# A nanobody against the AbiEi antitoxin, replacement by replacement

The surface covered by this binder combined helices, strands and loops of its target, the AbiEi antitoxin, a transcriptional regulator from a type IV toxin-antitoxin system. It offered aromatic and aliphatic side chains, exposed backbone and several acidic groups.

Target sequence: MTFLEFKNKMFDLACFNIYQVYAWQPDFDRNNLTRWAKKGYLIRLRQGYFAFSEYKSKPDYSFYFANRIYRPSYISLHTTLSFYGMIPEAVVQISSVTTLKTASFANDFGEYSYKNVKENLLFGYDLKPIADNCTIQFATPEKALLDLLYLYPFYDSEQELEELRLDEDYLHNDLNKDLLMDYCDKFQSKALDHRVKLLLKTYDL

Starting nanobody: QVQLQESGGGLVQAGGSLRLSCAASGSVDSFQKMGWYRQAPGKQREFVAISNFLQDRLAGSVKGRFTISRDNAKNTVYLQMNSLEPEDTAVYYCNVLHFMREYWGQGTQVTVSA

A model of the two together, with the target as the first chain:
């Protein structure tokens, strides 16, 4: 099989693993993926996952790859907070929540971080379009904030919460407080309840 | 590598307008996030505007007065600033995110006199 034949079939997936290739071509020579990556036609995202190099011109696909290379997962935490304008800090990783083991990967599309939660906490994300026919699982601002407070328990004082420098305009005018509290209840965590109450007090919400 | 160069700053009277430009060494449609930040003397750098695949968002203090935009043909990001006030006086920085790497311009001074 030539690379052109492979590309004509697989290109619109943007990224894939070897088992998706075998579902189409059971006799596929997997050494082709290594050869094509060496030639620069493919980019290895992590062991067993590849993207077509042409997607380097489409940088928002970095978020799509975050959802695809470690499933189930959704983008959350500092990445979501930054993209909604809730924090001032630069985000150097695409941060996700997963029910799989905590892990990290790096490739030409970025650095990827995954934090483990129990299955009952895999909620509170939307399907956001990033291209024609392509969507990503991206936490709501409310869930990203709760995921952060849940996974980073040192946010337990007014000083620590002030150092997040959450955007007060967002918190007062755009944050859905009812949804925040509804999501908070689903964590069933007294420690999170305490940190959320402290956050509300710190930012006069 | 992405290189950014701001221009369009200067001295303006209150109520006036300026348009800041940020020329990029790469295609502006390839940026995951574009932003404008400002820093007044003795203060921390603060958010002014961002644009990404979710939204264009302005800081509350500049909503209705400022607009962020881009021109892909010129590889340039803009901040249109109207109804300028003395408290808008600061060094304004262009910022972009390209493949999760952050790049900053060197800044352009905006001074708004009473």
């Amino acid at each position: 099989m030539t690379f052109l034949e492979f590309k004509n079939k697989m290109f619109d997936l943007a990224c894939f693993n070897i088992y998706q290739v075998y579902a189409w071509q059971p006799d596929f020579d997997r050494n082709n993926l290594t050869r094509w990556a060496k030639k620069g036609y493919l980019i290895r995202l992590r062991q067993g996952y590849f993207a077509f190099s042409e997607y380097k011109s489409k940088p928002d696909y970095s978020f799509y790859f975050a959802n695809r290379i470690y499933r189930p997962s959704y983008i959350s935490l500092h990445t979501t907070l930054s993209f909604y304008g809730m924090i001032p800090e630069a985000v150097v990783q695409i941060s996700s929540v997963t029910t799989l083991k905590t892990a990290s990967f790096a490739n030409d599309f970025g650095e990827y971080s995954y934090k483990n939660v129990k299955e009952n906490l895999l909620f509170g994300y939307d399907l956001k379009p990033i291209a024609d026919n392509c969507t990503i699982q991206f936490a709501t601002p409310e869930k990203a904030l709760l995921d952060l407070l849940y996974l980073y328990p040192f946010y337990d004082s007014e000083q620590e919460l002030e150092e997040l420098r959450l955007d007060e305009d967002y918190l007062h005018n755009d944050l859905n407080k009812d949804l925040l509290m509804d999501y908070c209840d689903k964590f069933q965590s007294k420690a999170l309840d305490h940190r959320v109450k402290l956050l509300l007090k710190t930012y006069d919400l | 590598q992405v290189q950014l160069q701001e221009s369009g700053g200067g001295l303006v009277q209150a109520g006036g307008s300026l348009r800041l430009s940020c020329a990029a060494s790469g295609s502006v449609d390839s940026f995951q996030k574009m932003g404008w930040y400002r820093q007044a003397p003795g203060k921390q750098r603060e958010f002014v505007a961002i644009s990404n695949f979710l939204q264009d968002r302005l800081a509350g203090s500049v909503k209705g007065r400022f607009t962020i935009s881009r021109d892909n043909a010129k590889n340039t990001v803009y901040l249109q600033m109207n109804s300028l006030e003395p408290e808008d006086t600061a060094v304004y920085y262009c910022n972009v995110l390209h493949f999760m790497r952050e790049y900053w311009g060197q800044g352009t001074q905006v001074t708004v006199s009473a």

Residues are numbered sequentially along each chain, without an antibody numbering scheme. All structures, and all judgments of whether binding rose, fell or held, came from computation rather than measurement. At each step a script altered the reference, meaning the best design so far. Replacements were always in the binder, mostly in its binding loops, CDR1 to CDR3.

## Step 1: Leu54Ile, Gln55Tyr, Leu97Lys

With isoleucine in place of Leu54, tyrosine in place of Gln55 and lysine in place of Leu97, the predicted verdict was severe impairment. In the reference, CDR2's Leu54 lay against target Phe83, Tyr84, Lys128 and Phe138, and Gln55 hydrogen-bonded to the Tyr84 backbone. CDR3's Leu97 also touched Phe83. No reliable complex emerged, and no single replacement could be blamed.

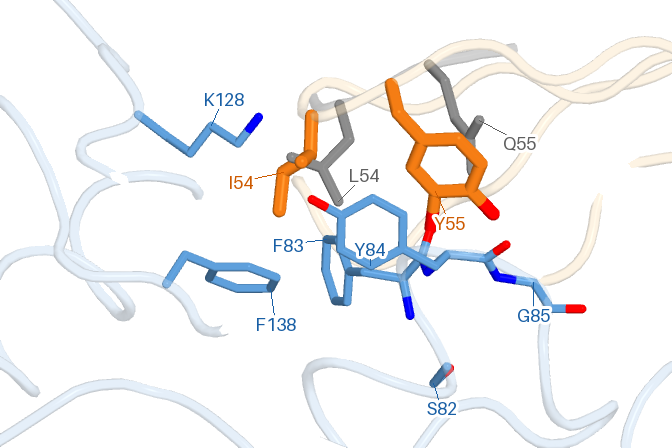
Leu54Ile and Gln55Tyr near target Phe83, Tyr84, Lys128 and Phe138, with old side chains gray, new ones orange and target residues blue. In every panel, a dashed line is a polar contact in that particular model; some don't hold up in repeat predictions, and the text doesn't count them.

## Step 2: Phe31Leu, Gln32Tyr, Phe99Asn

The computed effect of leucine in place of Phe31, tyrosine in place of Gln32 and asparagine in place of Phe99 was strongly unfavorable. Phe31 had only grazed target Pro59, but its CDR1 neighbor Gln32 had hydrogen-bonded to that proline's backbone. CDR3's Phe99 had covered target Lys56, Pro59 and Phe109. The variant's placement was uncertain, perhaps because polar and nonpolar contacts were disturbed together.

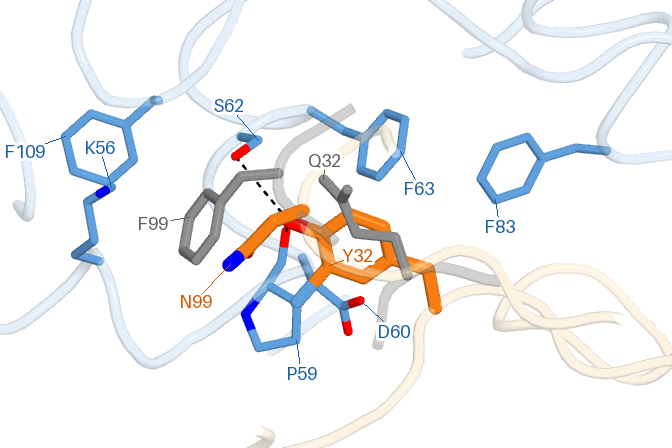
Gln32Tyr and Phe99Asn near target Lys56, Pro59, Phe63 and Phe109.

## Step 3: Asn52Trp, Phe53Ile, Arg57Lys

A binder with tryptophan in place of Asn52, isoleucine in place of Phe53 and lysine in place of Arg57 was predicted to bind far more weakly. All three sat in CDR2. Asn52 had hydrogen-bonded to the target's Phe83 backbone, Phe53 had nestled among hydrophobic side chains, and Arg57 had formed salt bridges with target Asp167, Asp169 and Asp174. No convincing pose remained.

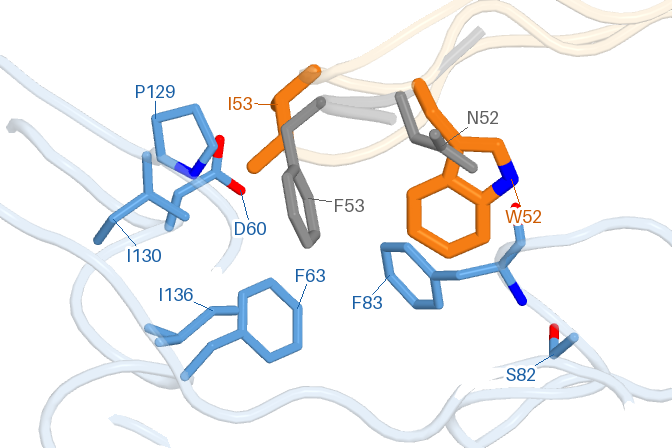
Phe53Ile and Asn52Trp overlaid on the reference pose, near target Phe63, Phe83, Ile130 and Ile136.

## Step 4: Phe53Tyr, Leu97Arg, Glu102His

After tyrosine in place of Phe53, arginine in place of Leu97 and histidine in place of Glu102, modelled binding was much looser. Phe53 had contacted target Asp60, Phe63, Phe83, Ile130, Ile136 and Phe138, while CDR3's Glu102 had touched Ala90. A hydroxyl in the largely oily site around Phe53 could have been costly, but without a trustworthy pose the three effects were inseparable.

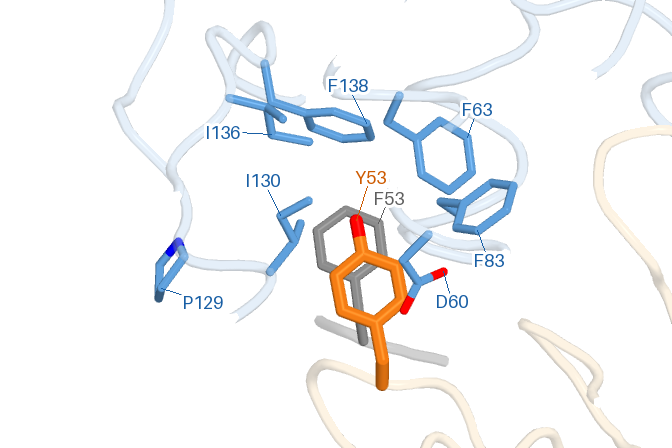
Phe53Tyr overlaid on the reference pose, among target Phe63, Phe83, Ile130, Ile136 and Phe138.

## Step 5: Ser30Thr, Phe31Lys, Arg57Tyr

The variant with threonine in place of Ser30, lysine in place of Phe31 and tyrosine in place of Arg57 was computed to be highly detrimental. Both CDR1 residues had bordered target Pro59, and tyrosine lacked the charge with which Arg57 had engaged the target's aspartates. No dependable pose was found, leaving the cause open.

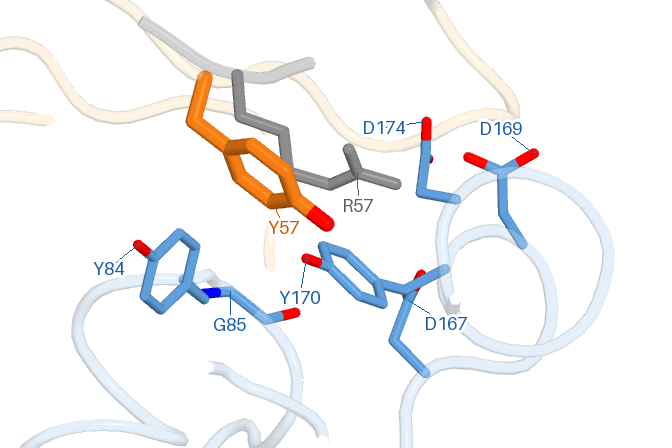
Arg57Tyr overlaid on the reference pose, near target Asp167, Asp169, Tyr170 and Asp174.

## Step 6: Asn52His

Relative to the reference, histidine in place of Asn52 was predicted to strongly disfavor complex formation. Histidine kept both the packing and the backbone hydrogen bond with target Phe83. Elsewhere, Leu54 lost Phe83, Gln55 lost its bond to Tyr84, and framework Lys63 lost its salt bridge with target Asp169. The bulkier ring may have nudged its neighbors out of position.

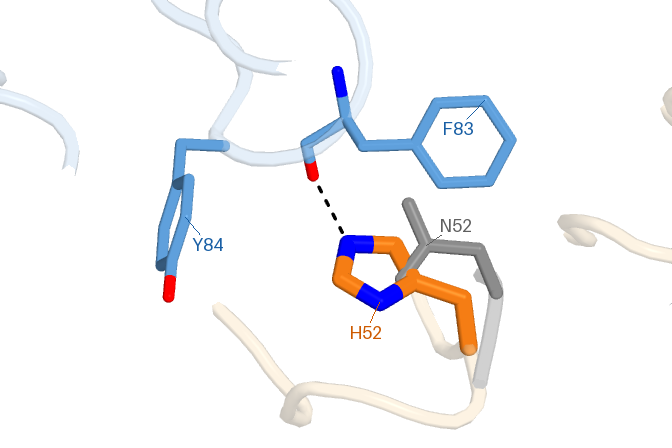
Asn52His beside target Phe83 and Tyr84.

## Step 7: Phe53Pro

With proline in place of Phe53, the predicted verdict was severe impairment. The aromatic ring that had reached across the target's hydrophobic cluster was gone, and the binder had no clear placement. Proline probably filled too little space, and may also have distorted the CDR2 backbone.

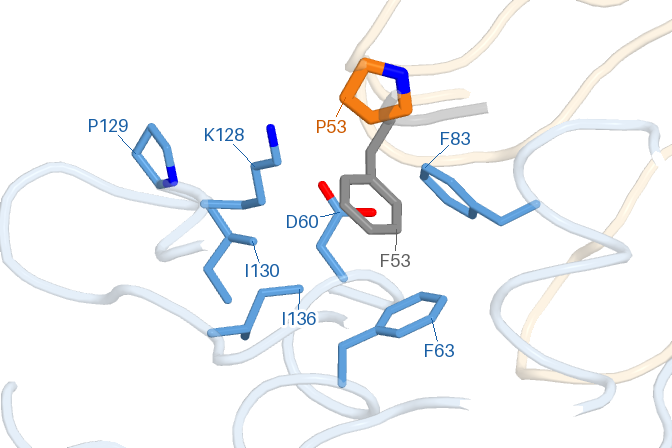
Phe53Pro near target Phe63, Phe83, Ile130 and Ile136.

## Step 8: Leu54Lys

The computed effect of lysine in place of Leu54 was strongly unfavorable, and no credible complex formed. Leucine had fitted against three target aromatic rings and Lys128. Lysine would have brought a positive charge into nonpolar surroundings and close to another lysine, a plausible double penalty.

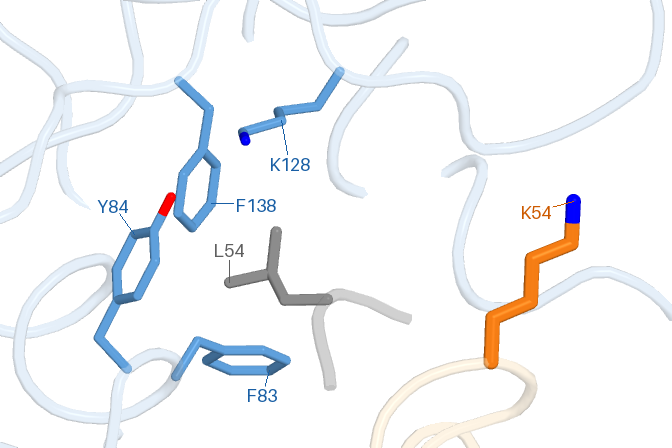
Leu54Lys overlaid on the reference pose, near target Phe83, Tyr84, Lys128 and Phe138.

## Step 9: Leu97Arg

A binder with arginine in place of Leu97 was predicted to bind far more weakly. Arginine still touched target Phe83 and added a hydrogen bond to the Val91 backbone. Binder Lys33 gained contact with Phe83, while Met100 traded target Val91 for Gly110. These contacts did not explain the loss, though partly burying a charge might have.

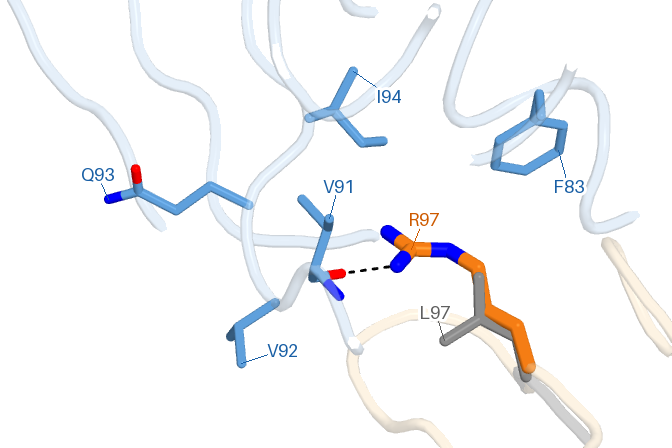
Leu97Arg near target Phe83, Val91 and Val92.

## Step 10: Phe31Arg, Ile50Pro, Arg57Gln

After arginine in place of Phe31, proline in place of Ile50 and glutamine in place of Arg57, modelled binding was much looser. The binder docked differently: Arg31, instead of lying near target Pro59, met Tyr84 and Pro141 and paired with Glu142. CDR2's Pro50 lost isoleucine's faint contacts around target Phe83, and Gln57 merely touched Asp169. The new salt bridge evidently did not compensate for leaving the original arrangement.

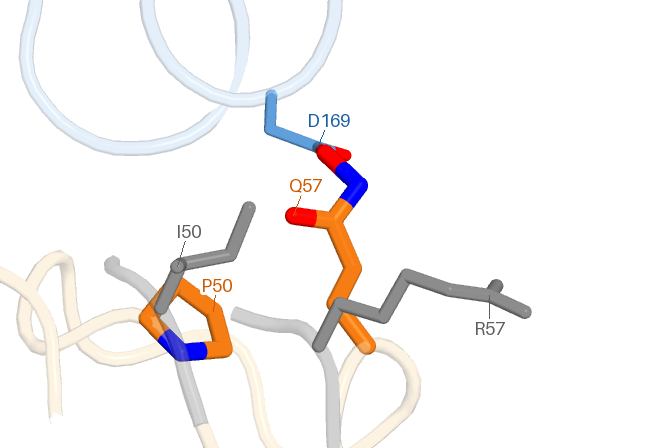
Arg57Gln and Ile50Pro with target Asp169, the old binder overlaid on the variant's pose.

## Step 11: Ser30Arg, Arg57Val, Phe99Tyr

The variant with arginine in place of Ser30, valine in place of Arg57 and tyrosine in place of Phe99 was computed to be beneficial, and became the reference. Where serine had touched target Pro59, Arg30 formed a salt bridge with Asp60 and a hydrogen bond to the Ile130 backbone. Tyr99 kept phenylalanine's packing and added a bond to the target's Lys56 backbone. Binder Val28 and Asp29 also engaged the target around Ser57.

Val57 gave up the aspartate salt bridges and only brushed target Tyr84, and Gln55 lost its hydrogen bond. Those interactions were therefore dispensable in this combination, although no one replacement could take the credit.

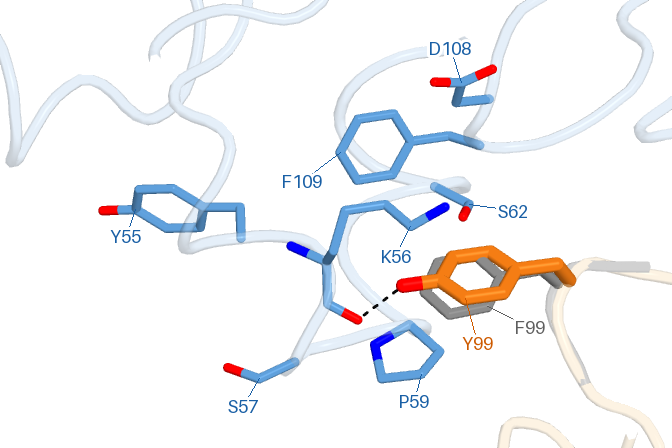
Phe99Tyr near target Lys56, Pro59 and Phe109.

## Step 12: Gln32Phe

Relative to the new reference, phenylalanine in place of Gln32 was predicted to strongly disfavor complex formation. Glutamine had rested against target Pro59 and Phe63 while hydrogen-bonding to the Pro59 backbone. A rigid ring could not supply that bond and may have crowded the site. No reliable pose resulted.

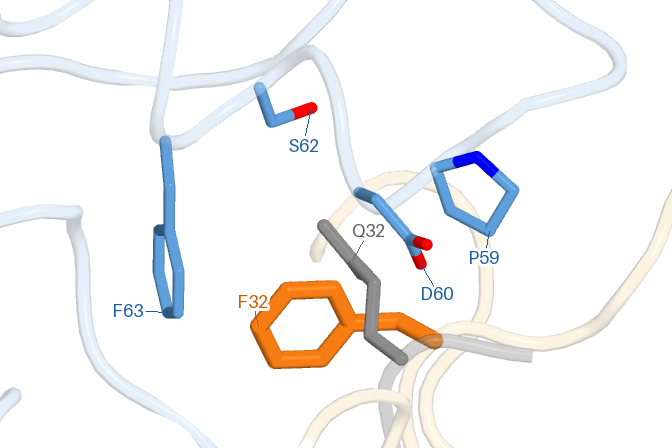
Gln32Phe near target Pro59, Asp60 and Phe63.

## Step 13: Lys33Tyr, Asn52Leu, Tyr99Leu

With tyrosine in place of Lys33, leucine in place of Asn52 and leucine in place of Tyr99, the predicted verdict was severe impairment. CDR1's Lys33 had only skimmed target Ser82, whereas Asn52 and Tyr99 had bonded to the target backbone at Phe83 and Lys56. Leucine side chains cannot make such bonds, but the unresolved pose did not reveal which change mattered.

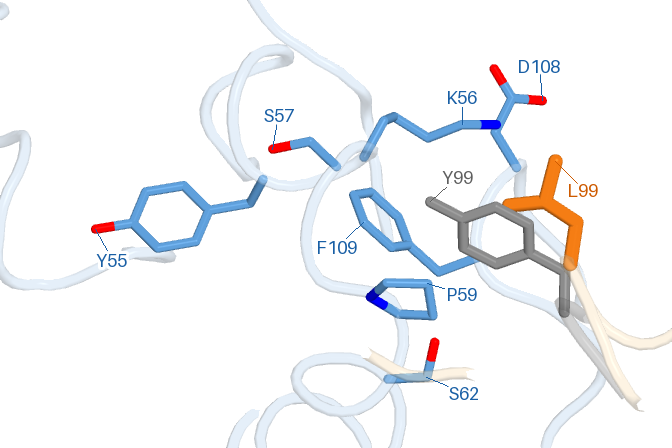
Tyr99Leu overlaid on the reference pose, near target Lys56, Pro59 and Phe109.

## Step 14: Tyr99Leu

The computed effect of leucine in place of Tyr99, on its own, was favorable, and this design became the reference. Leucine lost the hydrogen bond but kept the packing against target Lys56, Pro59 and Phe109. Binder Asp29 gained a salt bridge with target Lys58, Gln32 reached Asp60, and His98 reached Pro59, while Val28 lost Ser57 and Met100 lost Val91.

The smaller side chain may have let the neighboring loops settle better. The result also suggested that the previous step's loss involved position 33, position 52 or both.

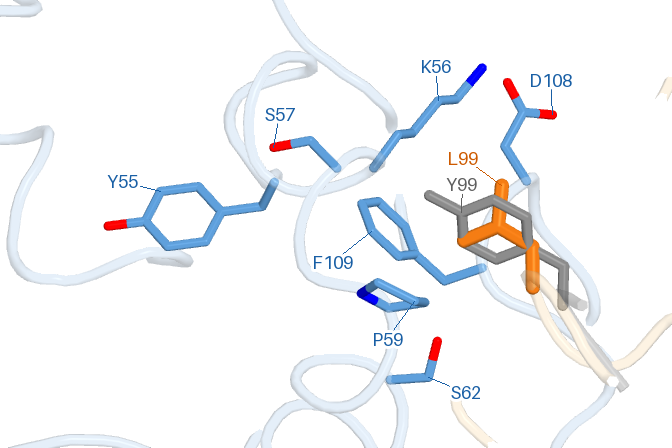
Tyr99Leu beside target Lys56, Pro59 and Phe109.

## Step 15: Val28Ile, Asp29Ala, Leu54Pro

A binder with isoleucine in place of Val28, alanine in place of Asp29 and proline in place of Leu54 was predicted to bind far more weakly. Its pose changed. Positions 28 and 29 no longer held the target's Ser57 to Pro59 stretch, and Pro54 lay against Gln159, away from leucine's aromatic partners. Weakening CDR1 and CDR2 together may have released the original grip.

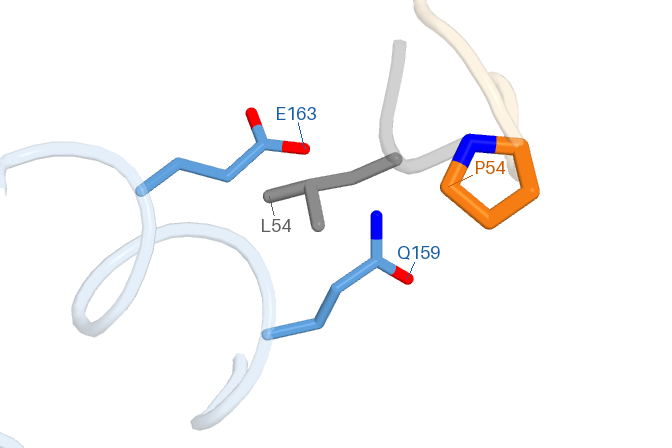
Leu54Pro near target Gln159 and Glu163, the old binder overlaid on the variant's pose.

## Step 16: Ser27Leu, Gln55Asp, Glu102Ser

After leucine in place of Ser27, aspartate in place of Gln55 and serine in place of Glu102, modelled binding was much looser. The original residues had made modest contacts with target Ser57, Tyr84 and Ala90, respectively. Those contacts did not explain why the variant lacked a convincing pose.

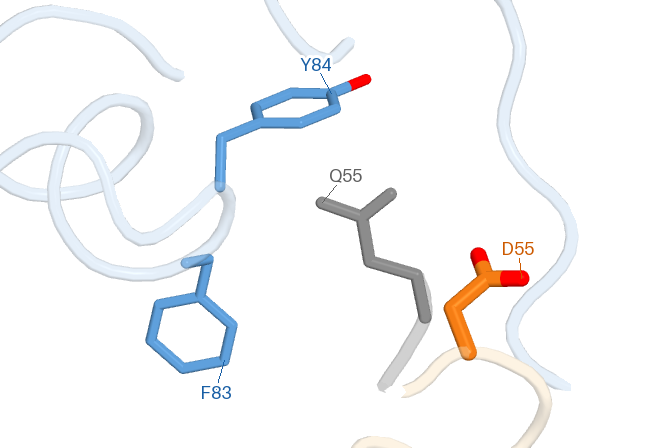
Gln55Asp overlaid on the reference pose, near target Phe83 and Tyr84.

## Step 17: Leu97Ser

The variant with serine in place of Leu97 was computed to be highly detrimental. Serine lost target Phe83 and only grazed Val92. Binder Val28 and Asp29 lost contacts along target Ser57 to Pro59, while binder Gln44, Phe47 and Gly60 met target Arg165, Pro88 and Asp167, as though the nanobody had tilted. Together with the arginine result, this suggested that position 97 needed uncharged, nonpolar bulk.

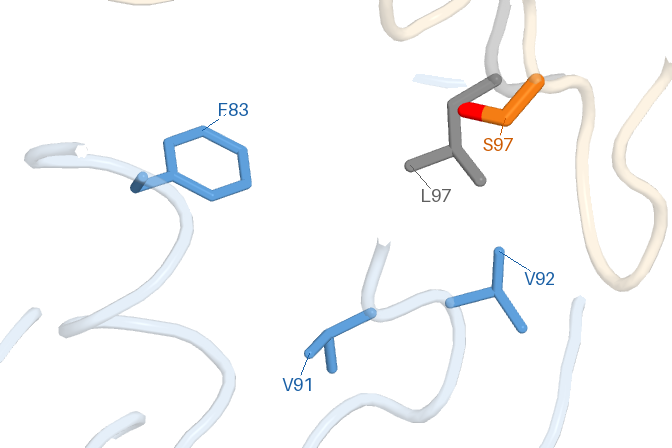
Leu97Ser near target Phe83, Val91 and Val92.

## Step 18: Asn52Phe, Phe53Lys, Met100Ser

Relative to the reference, phenylalanine in place of Asn52, lysine in place of Phe53 and serine in place of Met100 were predicted to strongly disfavor complex formation. CDR3's Met100 had spanned target Phe63, Val92, Gln93, Ile94 and Gly110, too broad a surface for serine. Position 52 also lost its amide, and position 53 brought charge to the hydrophobic cluster. Any of these could explain the absence of a dependable pose.

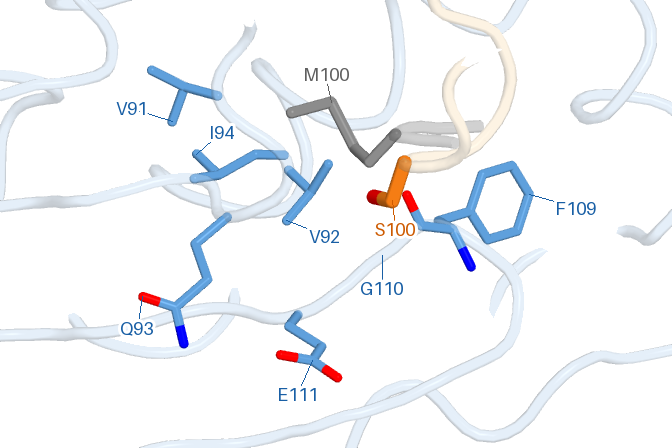
Met100Ser overlaid on the reference pose, near target Val92, Gln93, Ile94 and Gly110.

## The final design and the target's preferences

The best design came from step 14 and carried arginine in place of Ser30, valine in place of Arg57 and leucine in place of Phe99. Its predicted binding was far better than the starting nanobody's, and its interface was modelled with confidence.

Final nanobody: QVQLQESGGGLVQAGGSLRLSCAASGSVDRFQKMGWYRQAPGKQREFVAISNFLQDVLAGSVKGRFTISRDNAKNTVYLQMNSLEPEDTAVYYCNVLHLMREYWGQGTQVTVSA

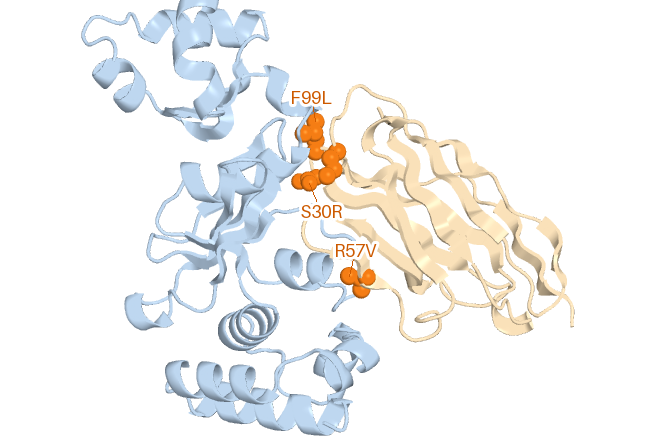
The final complex, with the target pale blue, the binder pale orange and side chains that differ from the start as orange spheres.

The predictions favored a hydrophobic center around target Phe83, covered by the binder's aromatic Phe53 and aliphatic Leu54 and Leu97. Met100 extended that packing, though it was never changed alone. At binder position 99, leucine was preferred to tyrosine against target Pro59 and Phe109.

Around this center, the models favored amides at binder positions 32 and 52, bonded to the target backbone at Pro59 and Phe83. Binder Asp29 and Arg30 supplied complementary charges for target Lys58 and Asp60, although neither contribution was isolated. Position 57 could do without its positive charge in this setting.

The predictions argued against rings at binder positions 32 and 52, proline at 53, positive charge at 54 or 97, and a small polar residue at 97. Above all, they favored preserving the nonpolar fit, even over gaining an extra hydrogen bond.